How does a nanobody hold on to a surface where greasy and polar groups sit side by side? This site on an RNase H type-1 domain-containing protein from Chloroflexota mixes valines and a phenylalanine with hydroxyl groups and arginines. A binder has to cover the hydrophobic parts without stranding polar groups away from water. Every structure and binding outcome here is a computer prediction, not a measurement.

The target sequence: MEGRESCKLVTIMWNFHKVRLARVWVFCDGGLSVADYGDAPRPAPALEFSPGCGALVRNDDGAILDWAWRTLPQVTSVEAEYAGLLLGVELARRQATNEVIFVMDSAVVVGQMTGRFAVNSPRLRRWYRQACEATQRLPKVGFRHVPRAWNPLADALARQAGLPWAALRAQLEKE

The starting nanobody: QVQLQESGGGLVQPGGSLRLSCAASGTIIRRNVVGWYRQAPGKERELVASILDSGDTAYAESVEGRFTISRDNVKNTLYLQMNSLKPEDTAMYYCRDDRTDSWGQGTQVTVSS

The two are predicted to dock like this:
């Protein structure tokens, strides 16, 4: 809306009537993509992995409200999972909501964030502290561990390389 | 195709010990997040111990100090040494490779008086 006063007034009135969501569900994932070599010679180990993370936000009806993905520097797969959680927090902060439920397929990350597992790794402790600080700035926060098969879109966003990306993008944009 | 095969379960008295093994093929577990899960009757499958791809270990609070996860990179085999076993440790134990989302068939551990 680009009209000077008319567009401003219409936009303000429309946004003023938006309903605050009771809750959003933030699906997060991170990992190391394995390149498909087919018949080609296997490259050096550093070229076998493309670290990445992805996240998407759904409302209670399952509609996708937002989504993102990010390539990562060289990190471990568990560090990539934490990066996915942090990306999910970024998306959650854009929502007007009373509760945020993070959905992840990493039992280690969920266990650490919920206090069931200690964080003894110095590398992971830095990621953990950052995730704790970031999630503390949200309203009520919960975590759900799910099987990988129940987190397919976040996994697809995290794996962007080598996927039928055009099909994934079309699916995410339709919802 | 990745295959994981658990062994070493059995019946043991409280306070006893068992060592579980998971032989892996079709994957190199040295660089993967690998772990042991367990499922008691009527309960959800839960992570018990893991070796992270950094090489660090992680343990559930309920088994810390009693269980030790390790691996043999030459044999491509994951182990769980279980000491001071309690009846609540009774479960089917599964080995998992997180990177490939692969599971073994499980090995039963029963701790009974």
């Amino acid at each position: 809306m680009e009209g000077r006063e008319s567009c401003k007034l219409v936009t303000i009135m429309w946004n003023f009537h938006k309903v605050r969501l009771a809750r959003v569900w933030v699906f997060c994932d991170g990992g190391l993509s394995v390149a498909d070599y087919g018949d080609a010679p296997r490259p050096a180990p550093a070229l076998e992995f493309s670290p990445g993370c992805g996240a998407l936000v759904r409302n209670d009806d399952g509609a996708i409200l937002d989504w993102a993905w990010r390539t990562l520097p060289q990190v471990t797969s568990v560090e990539a999972e934490y990066a996915g959680l942090l990306l999910g927090v970024e998306l959650a902060r854009r929502q007007a909501t009373n509760e945020v439920i993070f959905v992840m397929d990493s039992a280690v990350v969920v266990g650490q964030m919920t206090g069931r597992f200690a964080v003894n790794s110095p590398r992971l402790r830095r990621w953990y502290r950052q995730a704790c600080e970031a999630t503390q700035r949200l309203p009520k926060v919960g975590f759900r561990h799910v099987p990988r098969a129940w987190n397919p879109l976040a996994d697809a966003l995290a794996r962007q390389a080598g996927l039928p990306w055009a099909a994934l993008r079309a699916q995410l944009e339709k919802e | 195709q990745v295959q994981l095969q658990e062994s070493g379960g059995g019946l043991v008295q409280p306070g006893g010990s068992l060592r579980l093994s998971c032989a892996a093929s079709g994957t190199i577990i040295r660089r993967n997040v690998v772990g042991w899960y367990r499922q008691a009757p009527g309960k959800e499958r839960e992570l018990v111990a893991s070796i992270l791809d950094s090489g660090d270990t992680a343990y559930a609070e309920s088994v810390e100090g009693r269980f030790t996860i390790s691996r043999d990179n030459v044999k491509n085999t994951l182990y769980l040494q279980m000491n001071s076993l309690k009846p609540e440790d009774t479960a089917m134990y599964y080995c998992r490779d997180d990177r490939t989302d692969s599971w073994g068939q499980g090995t039963q551990v029963t701790v009974s008086s």

Residues are numbered sequentially along each chain, not by an antibody scheme. In the starting model, the binder's framework and CDR2 loop cover target Val78, Ala107, Val108 and Phe117, while CDR3 reaches target Arg148. Each candidate makes one replacement in the binder and is compared with the parent sequence, the best design up to that point.

The first candidate is Ser50Gly, at a CDR2 serine that only grazes target Val108. It scores far below the parent sequence, and the model cannot place it reliably on the target. So faint a contact hardly explains this; glycine's flexibility may loosen the strand leading into CDR2.

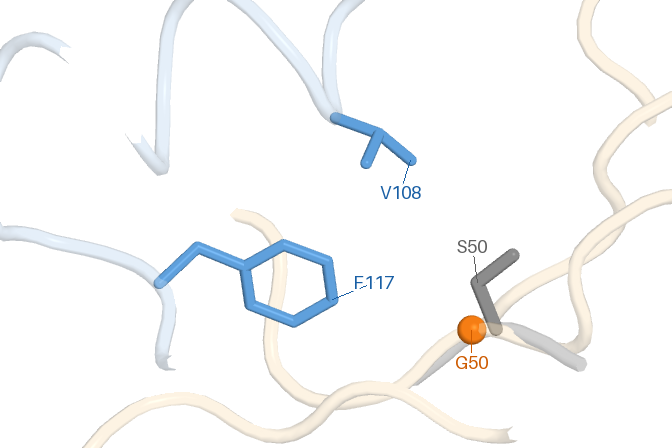
Ser50Gly near target Val108 and Phe117, with the old side chain in gray, the new one in orange and target residues in blue. Here and below, any dashes link polar atoms that lie close in one sampled model; some don't hold up in repeat predictions, and the text doesn't count them.

Tyr59Val changes a CDR2 residue in light contact with target Arg116 and Phe117. The replacement is expected to enhance affinity, and it joins the parent sequence. Valine keeps both light contacts and brushes Ala118 too. That is little to go on, but its preference for β-strands may steady the neighboring binder residues Ala58 and Ala60, which rest against Phe117.

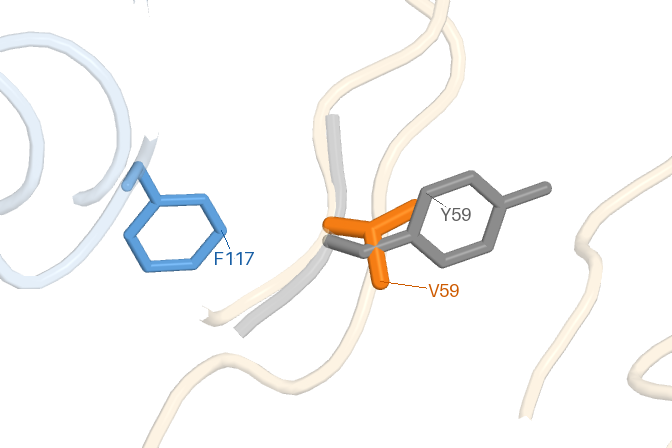
Tyr59Val beside target Phe117.

In CDR1, Arg31Gln replaces an arginine with no lasting contact to the target. This candidate scores about level with the parent sequence, which stays unchanged. Glutamine finds no steady partner either, so the charge here seems to matter little.

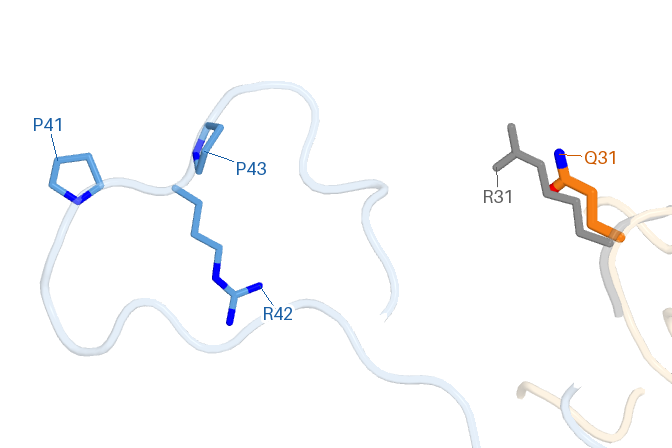
Arg31Gln with target Pro41, Arg42 and Pro43.

Asp53Glu lengthens a CDR2 residue that lies against target Thr76 and Ser77, hydrogen-bonding to both the backbone and side chain of Ser77. A large reduction in affinity is expected, and no convincing complex emerges. The charge is the same, so the extra methylene probably pushes the carboxylate past its partners.

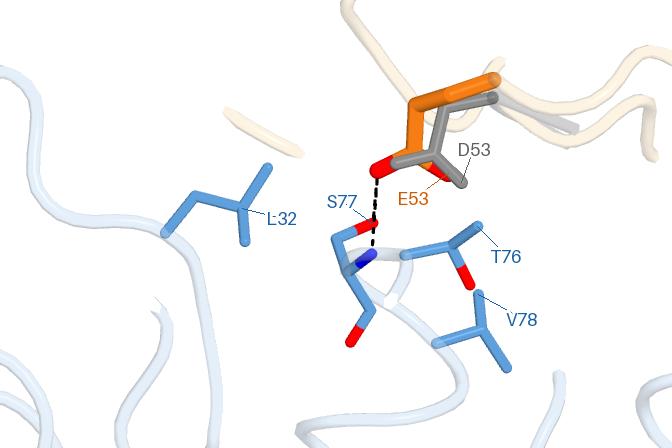
Ser54's neighbor is replaced in Asp53Glu, shown with target Leu32, Thr76, Ser77 and Val78.

Next door, Ser54Leu replaces a serine that just reaches target Thr76. The candidate scores above the parent sequence and takes its place. Leucine settles against Thr76, and binder Asp53 gains a hydrogen bond to the backbone of target Val78, although binder Asp56 loses its bond to target Ser121. The added hydrophobic contact may help seat the loop around Asp53.

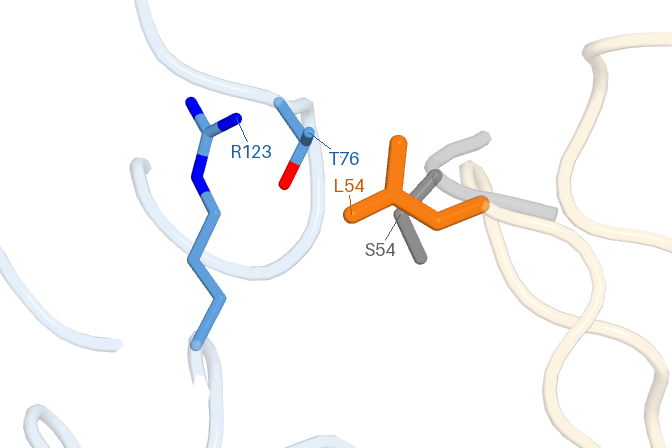
Ser54Leu with target Thr76 and Arg123.

In the current parent sequence, Arg99 of CDR3 leans on target Tyr37 and hydrogen-bonds to it. Arg99Ile is expected to reduce affinity sharply. The Tyr37 contacts vanish, and new hydrogen bonds from the backbones of Ile99 and binder Thr57, to target Arg148 and Asn120 respectively, do not compensate. Isoleucine likely lacks the reach and polar tip that served the tyrosine.

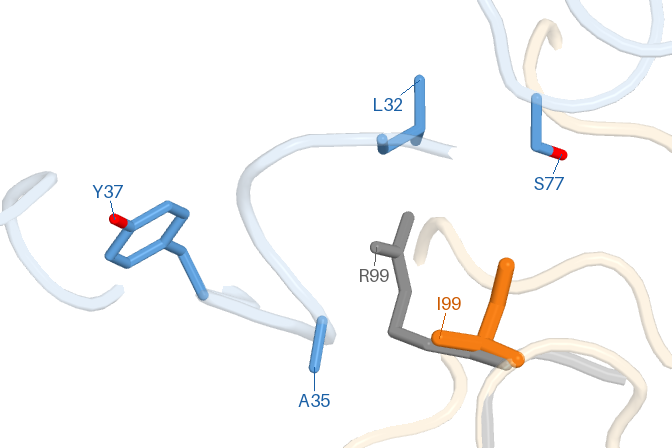
Arg99Ile with target Leu32, Ala35, Tyr37 and Ser77.

Asp101Glu extends a CDR3 aspartate that sits against target Arg148. It scores well below the parent sequence. Glutamate keeps the contact and even forms a salt bridge with Arg148, so the contacts do not explain the loss. An attractive charge pair is no guarantee of a better design.

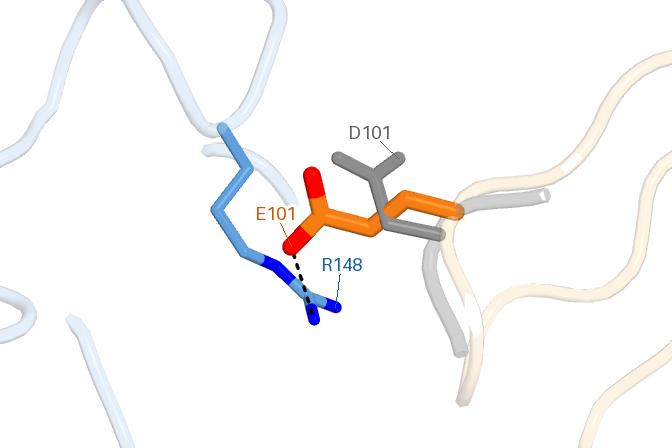
Asp101Glu beside target Arg148.

Leu52His alters the CDR2 leucine that nestles against target Val108. Affinity is expected to fall steeply, and the model finds no dependable binding arrangement. A flat, polar ring is probably a poor match for a hydrophobic spot that accommodates leucine's branched shape.

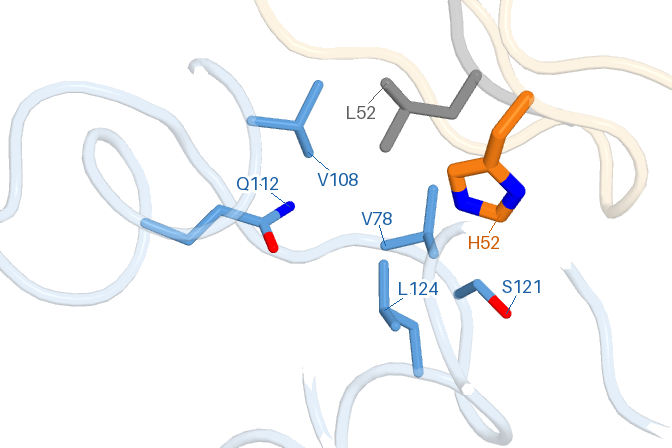
Leu52His among target Val78, Val108, Gln112, Ser121 and Leu124.

Leu54Phe enlarges the side chain resting on target Thr76. This one scores below the parent sequence. The ring reaches further, adding target Ser121, Arg123 and Leu124, while binder Leu52 meets target Val78 and binder Asp56 regains its bond to Ser121. However, Asp53 loses its bond to the Val78 backbone, and Asp101 leaves Arg148. The extra bulk may shift the binder enough to cost more than it gains.

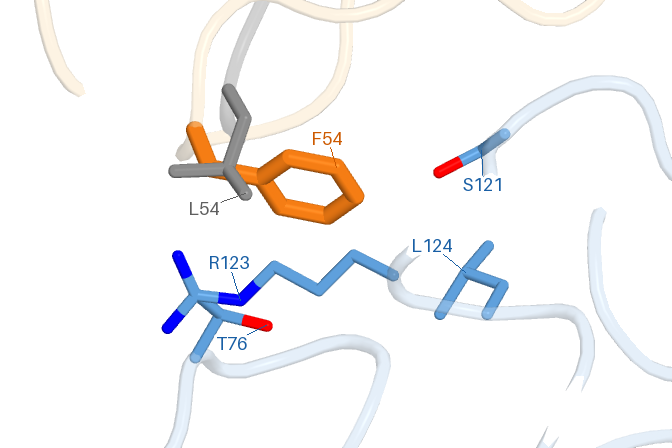
Leu54Phe with target Thr76, Ser121, Arg123 and Leu124.

Arg99Val puts a short side chain in place of the arginine that touches and hydrogen-bonds to target Tyr37. The score falls far below that of the parent sequence. Valine only skims target Val34 and Arg148, though binder Glu46 picks up a salt bridge to target Arg116. As with isoleucine, losing Tyr37 is a plausible cause.

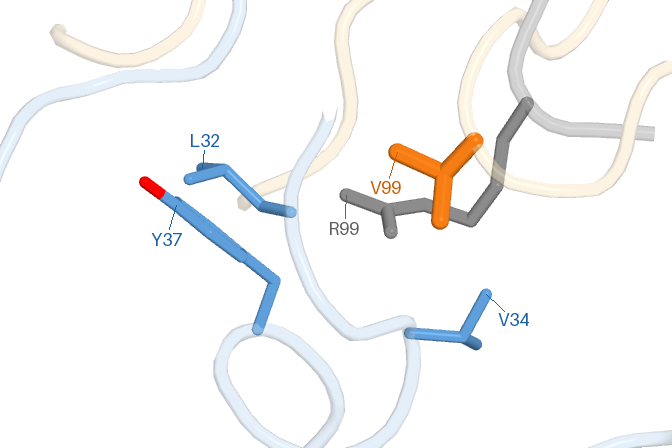
Arg99Val with target Leu32, Val34 and Tyr37.

Asp53Ile replaces the aspartate that lies along target Thr76 and now hydrogen-bonds to Ser77 and the Val78 backbone. The change is expected to reduce affinity greatly, and the binder's placement becomes uncertain. A hydrocarbon side chain cannot accept hydrogen bonds, which would leave those target groups unsatisfied.

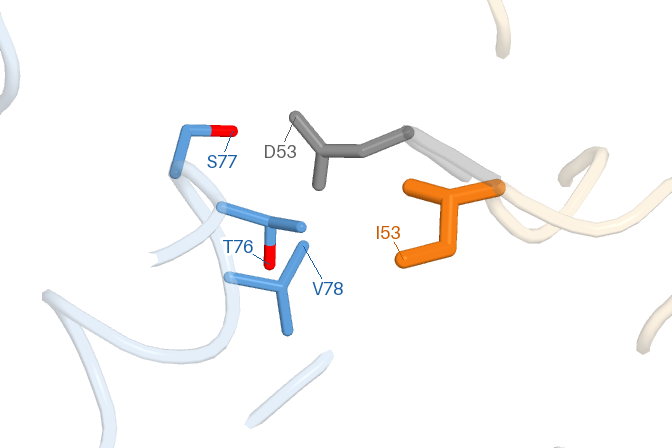
Asp53Ile laid onto the earlier design's pose, with target Thr76, Ser77 and Val78.

Val59Pro acts on the valine that lightly touches target Arg116 and Phe117. It scores far below the parent sequence. Proline adds faint contacts with target Ala118 and Asn120, and the backbone of binder Thr57 bonds to Asn120, but binder Ala58 comes off Phe117. Proline may distort the strand, consistent with this position mattering mainly for backbone shape.

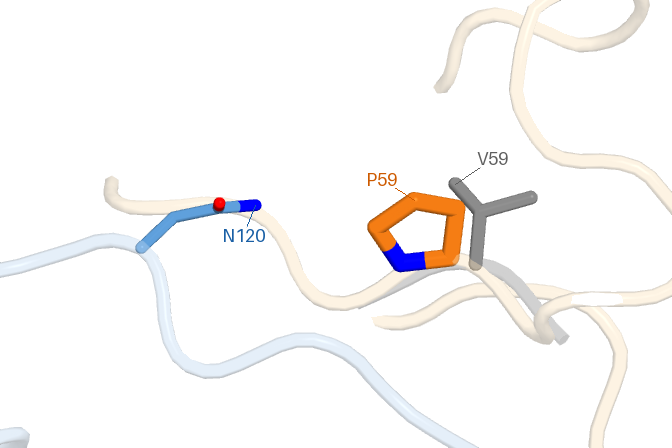
Val59Pro near target Asn120.

Ala58Asp changes that small CDR2 residue pressed against target Phe117. The expected result is a severe reduction in affinity, with no reliable model of the complex. Burying a larger, charged side chain against an aromatic face is probably too costly.

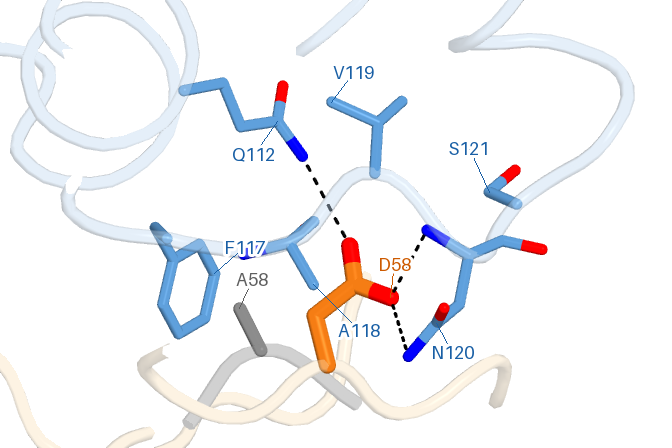
Ala58Asp with target Gln112 and the stretch from Phe117 to Ser121.

Asp53Thr offers a hydroxyl in place of the carboxylate that sits by target Thr76 and bonds to Ser77 and Val78. It scores much below the parent sequence, and the model cannot settle on how it binds. Taken with glutamate and isoleucine, this suggests that the site needs both aspartate's length and its carboxylate.

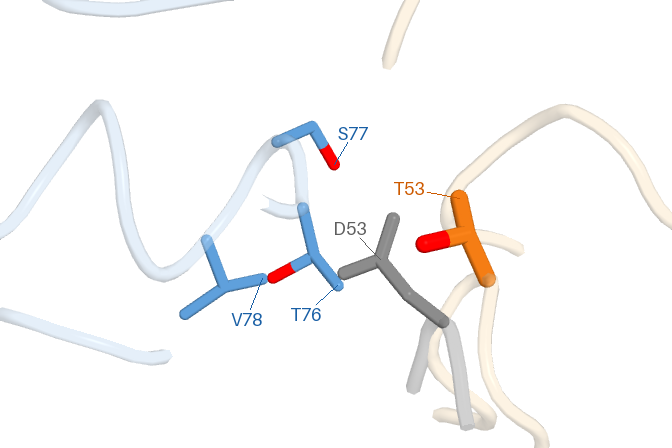
Asp53Thr with target Thr76, Ser77 and Val78.

Arg31Gly removes the CDR1 side chain that has no steady partner on the target. Enhanced affinity is expected, and the candidate becomes the parent sequence. Glycine makes no steady contact either, so the interface offers no explanation. Since glutamine made no difference, backbone freedom is a likelier cause than loss of charge.

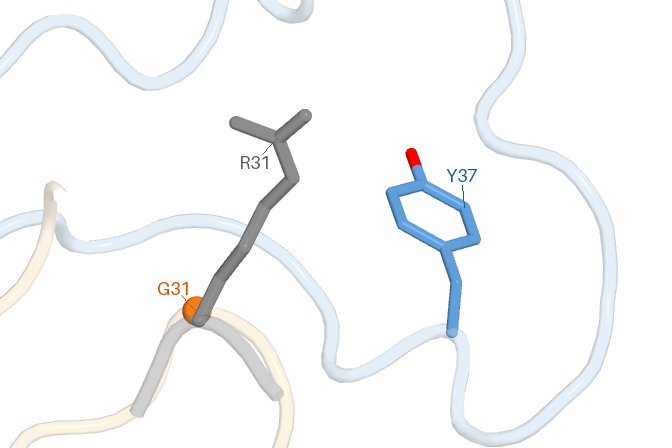
Arg31Gly with target Tyr37.

Leu52Met swaps the leucine on target Val108 for an unbranched hydrophobic residue. This candidate scores far below the parent sequence. Methionine leaves Val108 for target Val78 and Leu124, while binder Asp56 recovers its bond to target Ser121. Together with histidine, it suggests that leucine's particular fit matters and that hydrophobicity alone is not enough.

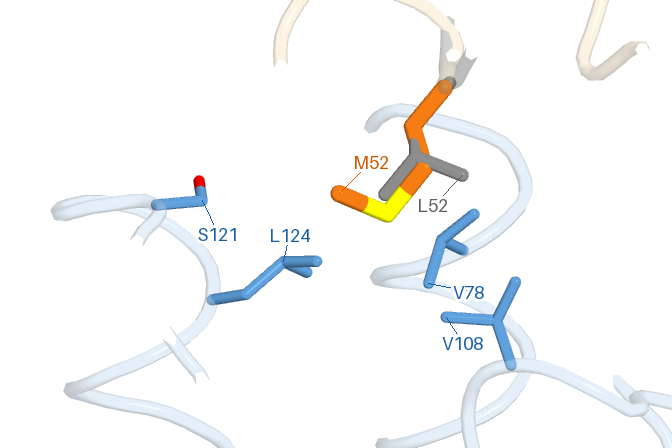
Leu52Met among target Val78, Val108, Ser121 and Leu124.

The best design overall is Arg31Gly/Ser54Leu/Tyr59Val. It scores far above the starting nanobody, and its interface is predicted with confidence.

Its sequence: QVQLQESGGGLVQPGGSLRLSCAASGTIIRGNVVGWYRQAPGKERELVASILDLGDTAVAESVEGRFTISRDNVKNTLYLQMNSLKPEDTAMYYCRDDRTDSWGQGTQVTVSS

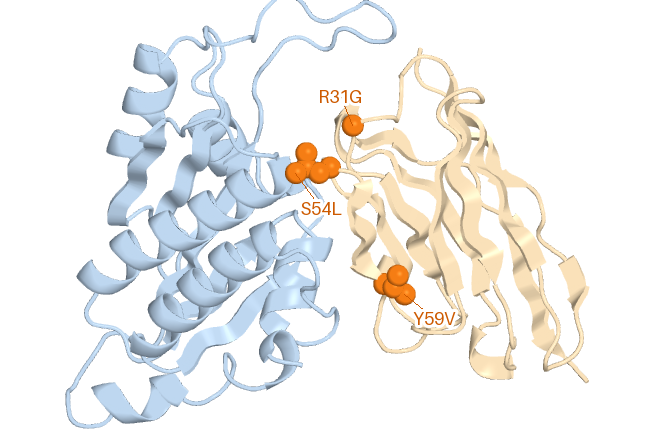
The final complex, with the target in pale blue, the binder in pale orange and side chains that differ from the start as orange spheres.

For this target, the predictions favor a closely fitted hydrophobic patch beside a precise polar anchor. Binder Tyr37, Leu47 and Leu52 together cover target Ala107 and Val108, while Leu47, Ala58 and Ala60 meet target Phe117 and the Glu61 backbone bonds to that of target Arg116. Of the residues tried, position 52 wants leucine and position 58 a small, uncharged alanine. The anchor is Asp53, bonded to target Ser77 and Val78, with a medium-sized hydrophobic residue at 54 against target Thr76 and Arg123.

Around this core, the predictions favor serine at 50, valine at 59 and glycine at 31. In CDR3, Asp98 and Asp101 meet target Arg148, and arginine is preferred at 99, although its contact with target Tyr37 does not persist in the final model. They disfavor changing Asp53, lengthening Asp101, or placing glycine at 50, charge at 58, proline at 59, phenylalanine at 54 or a branched hydrophobic residue at 99, even where the replacement adds contacts.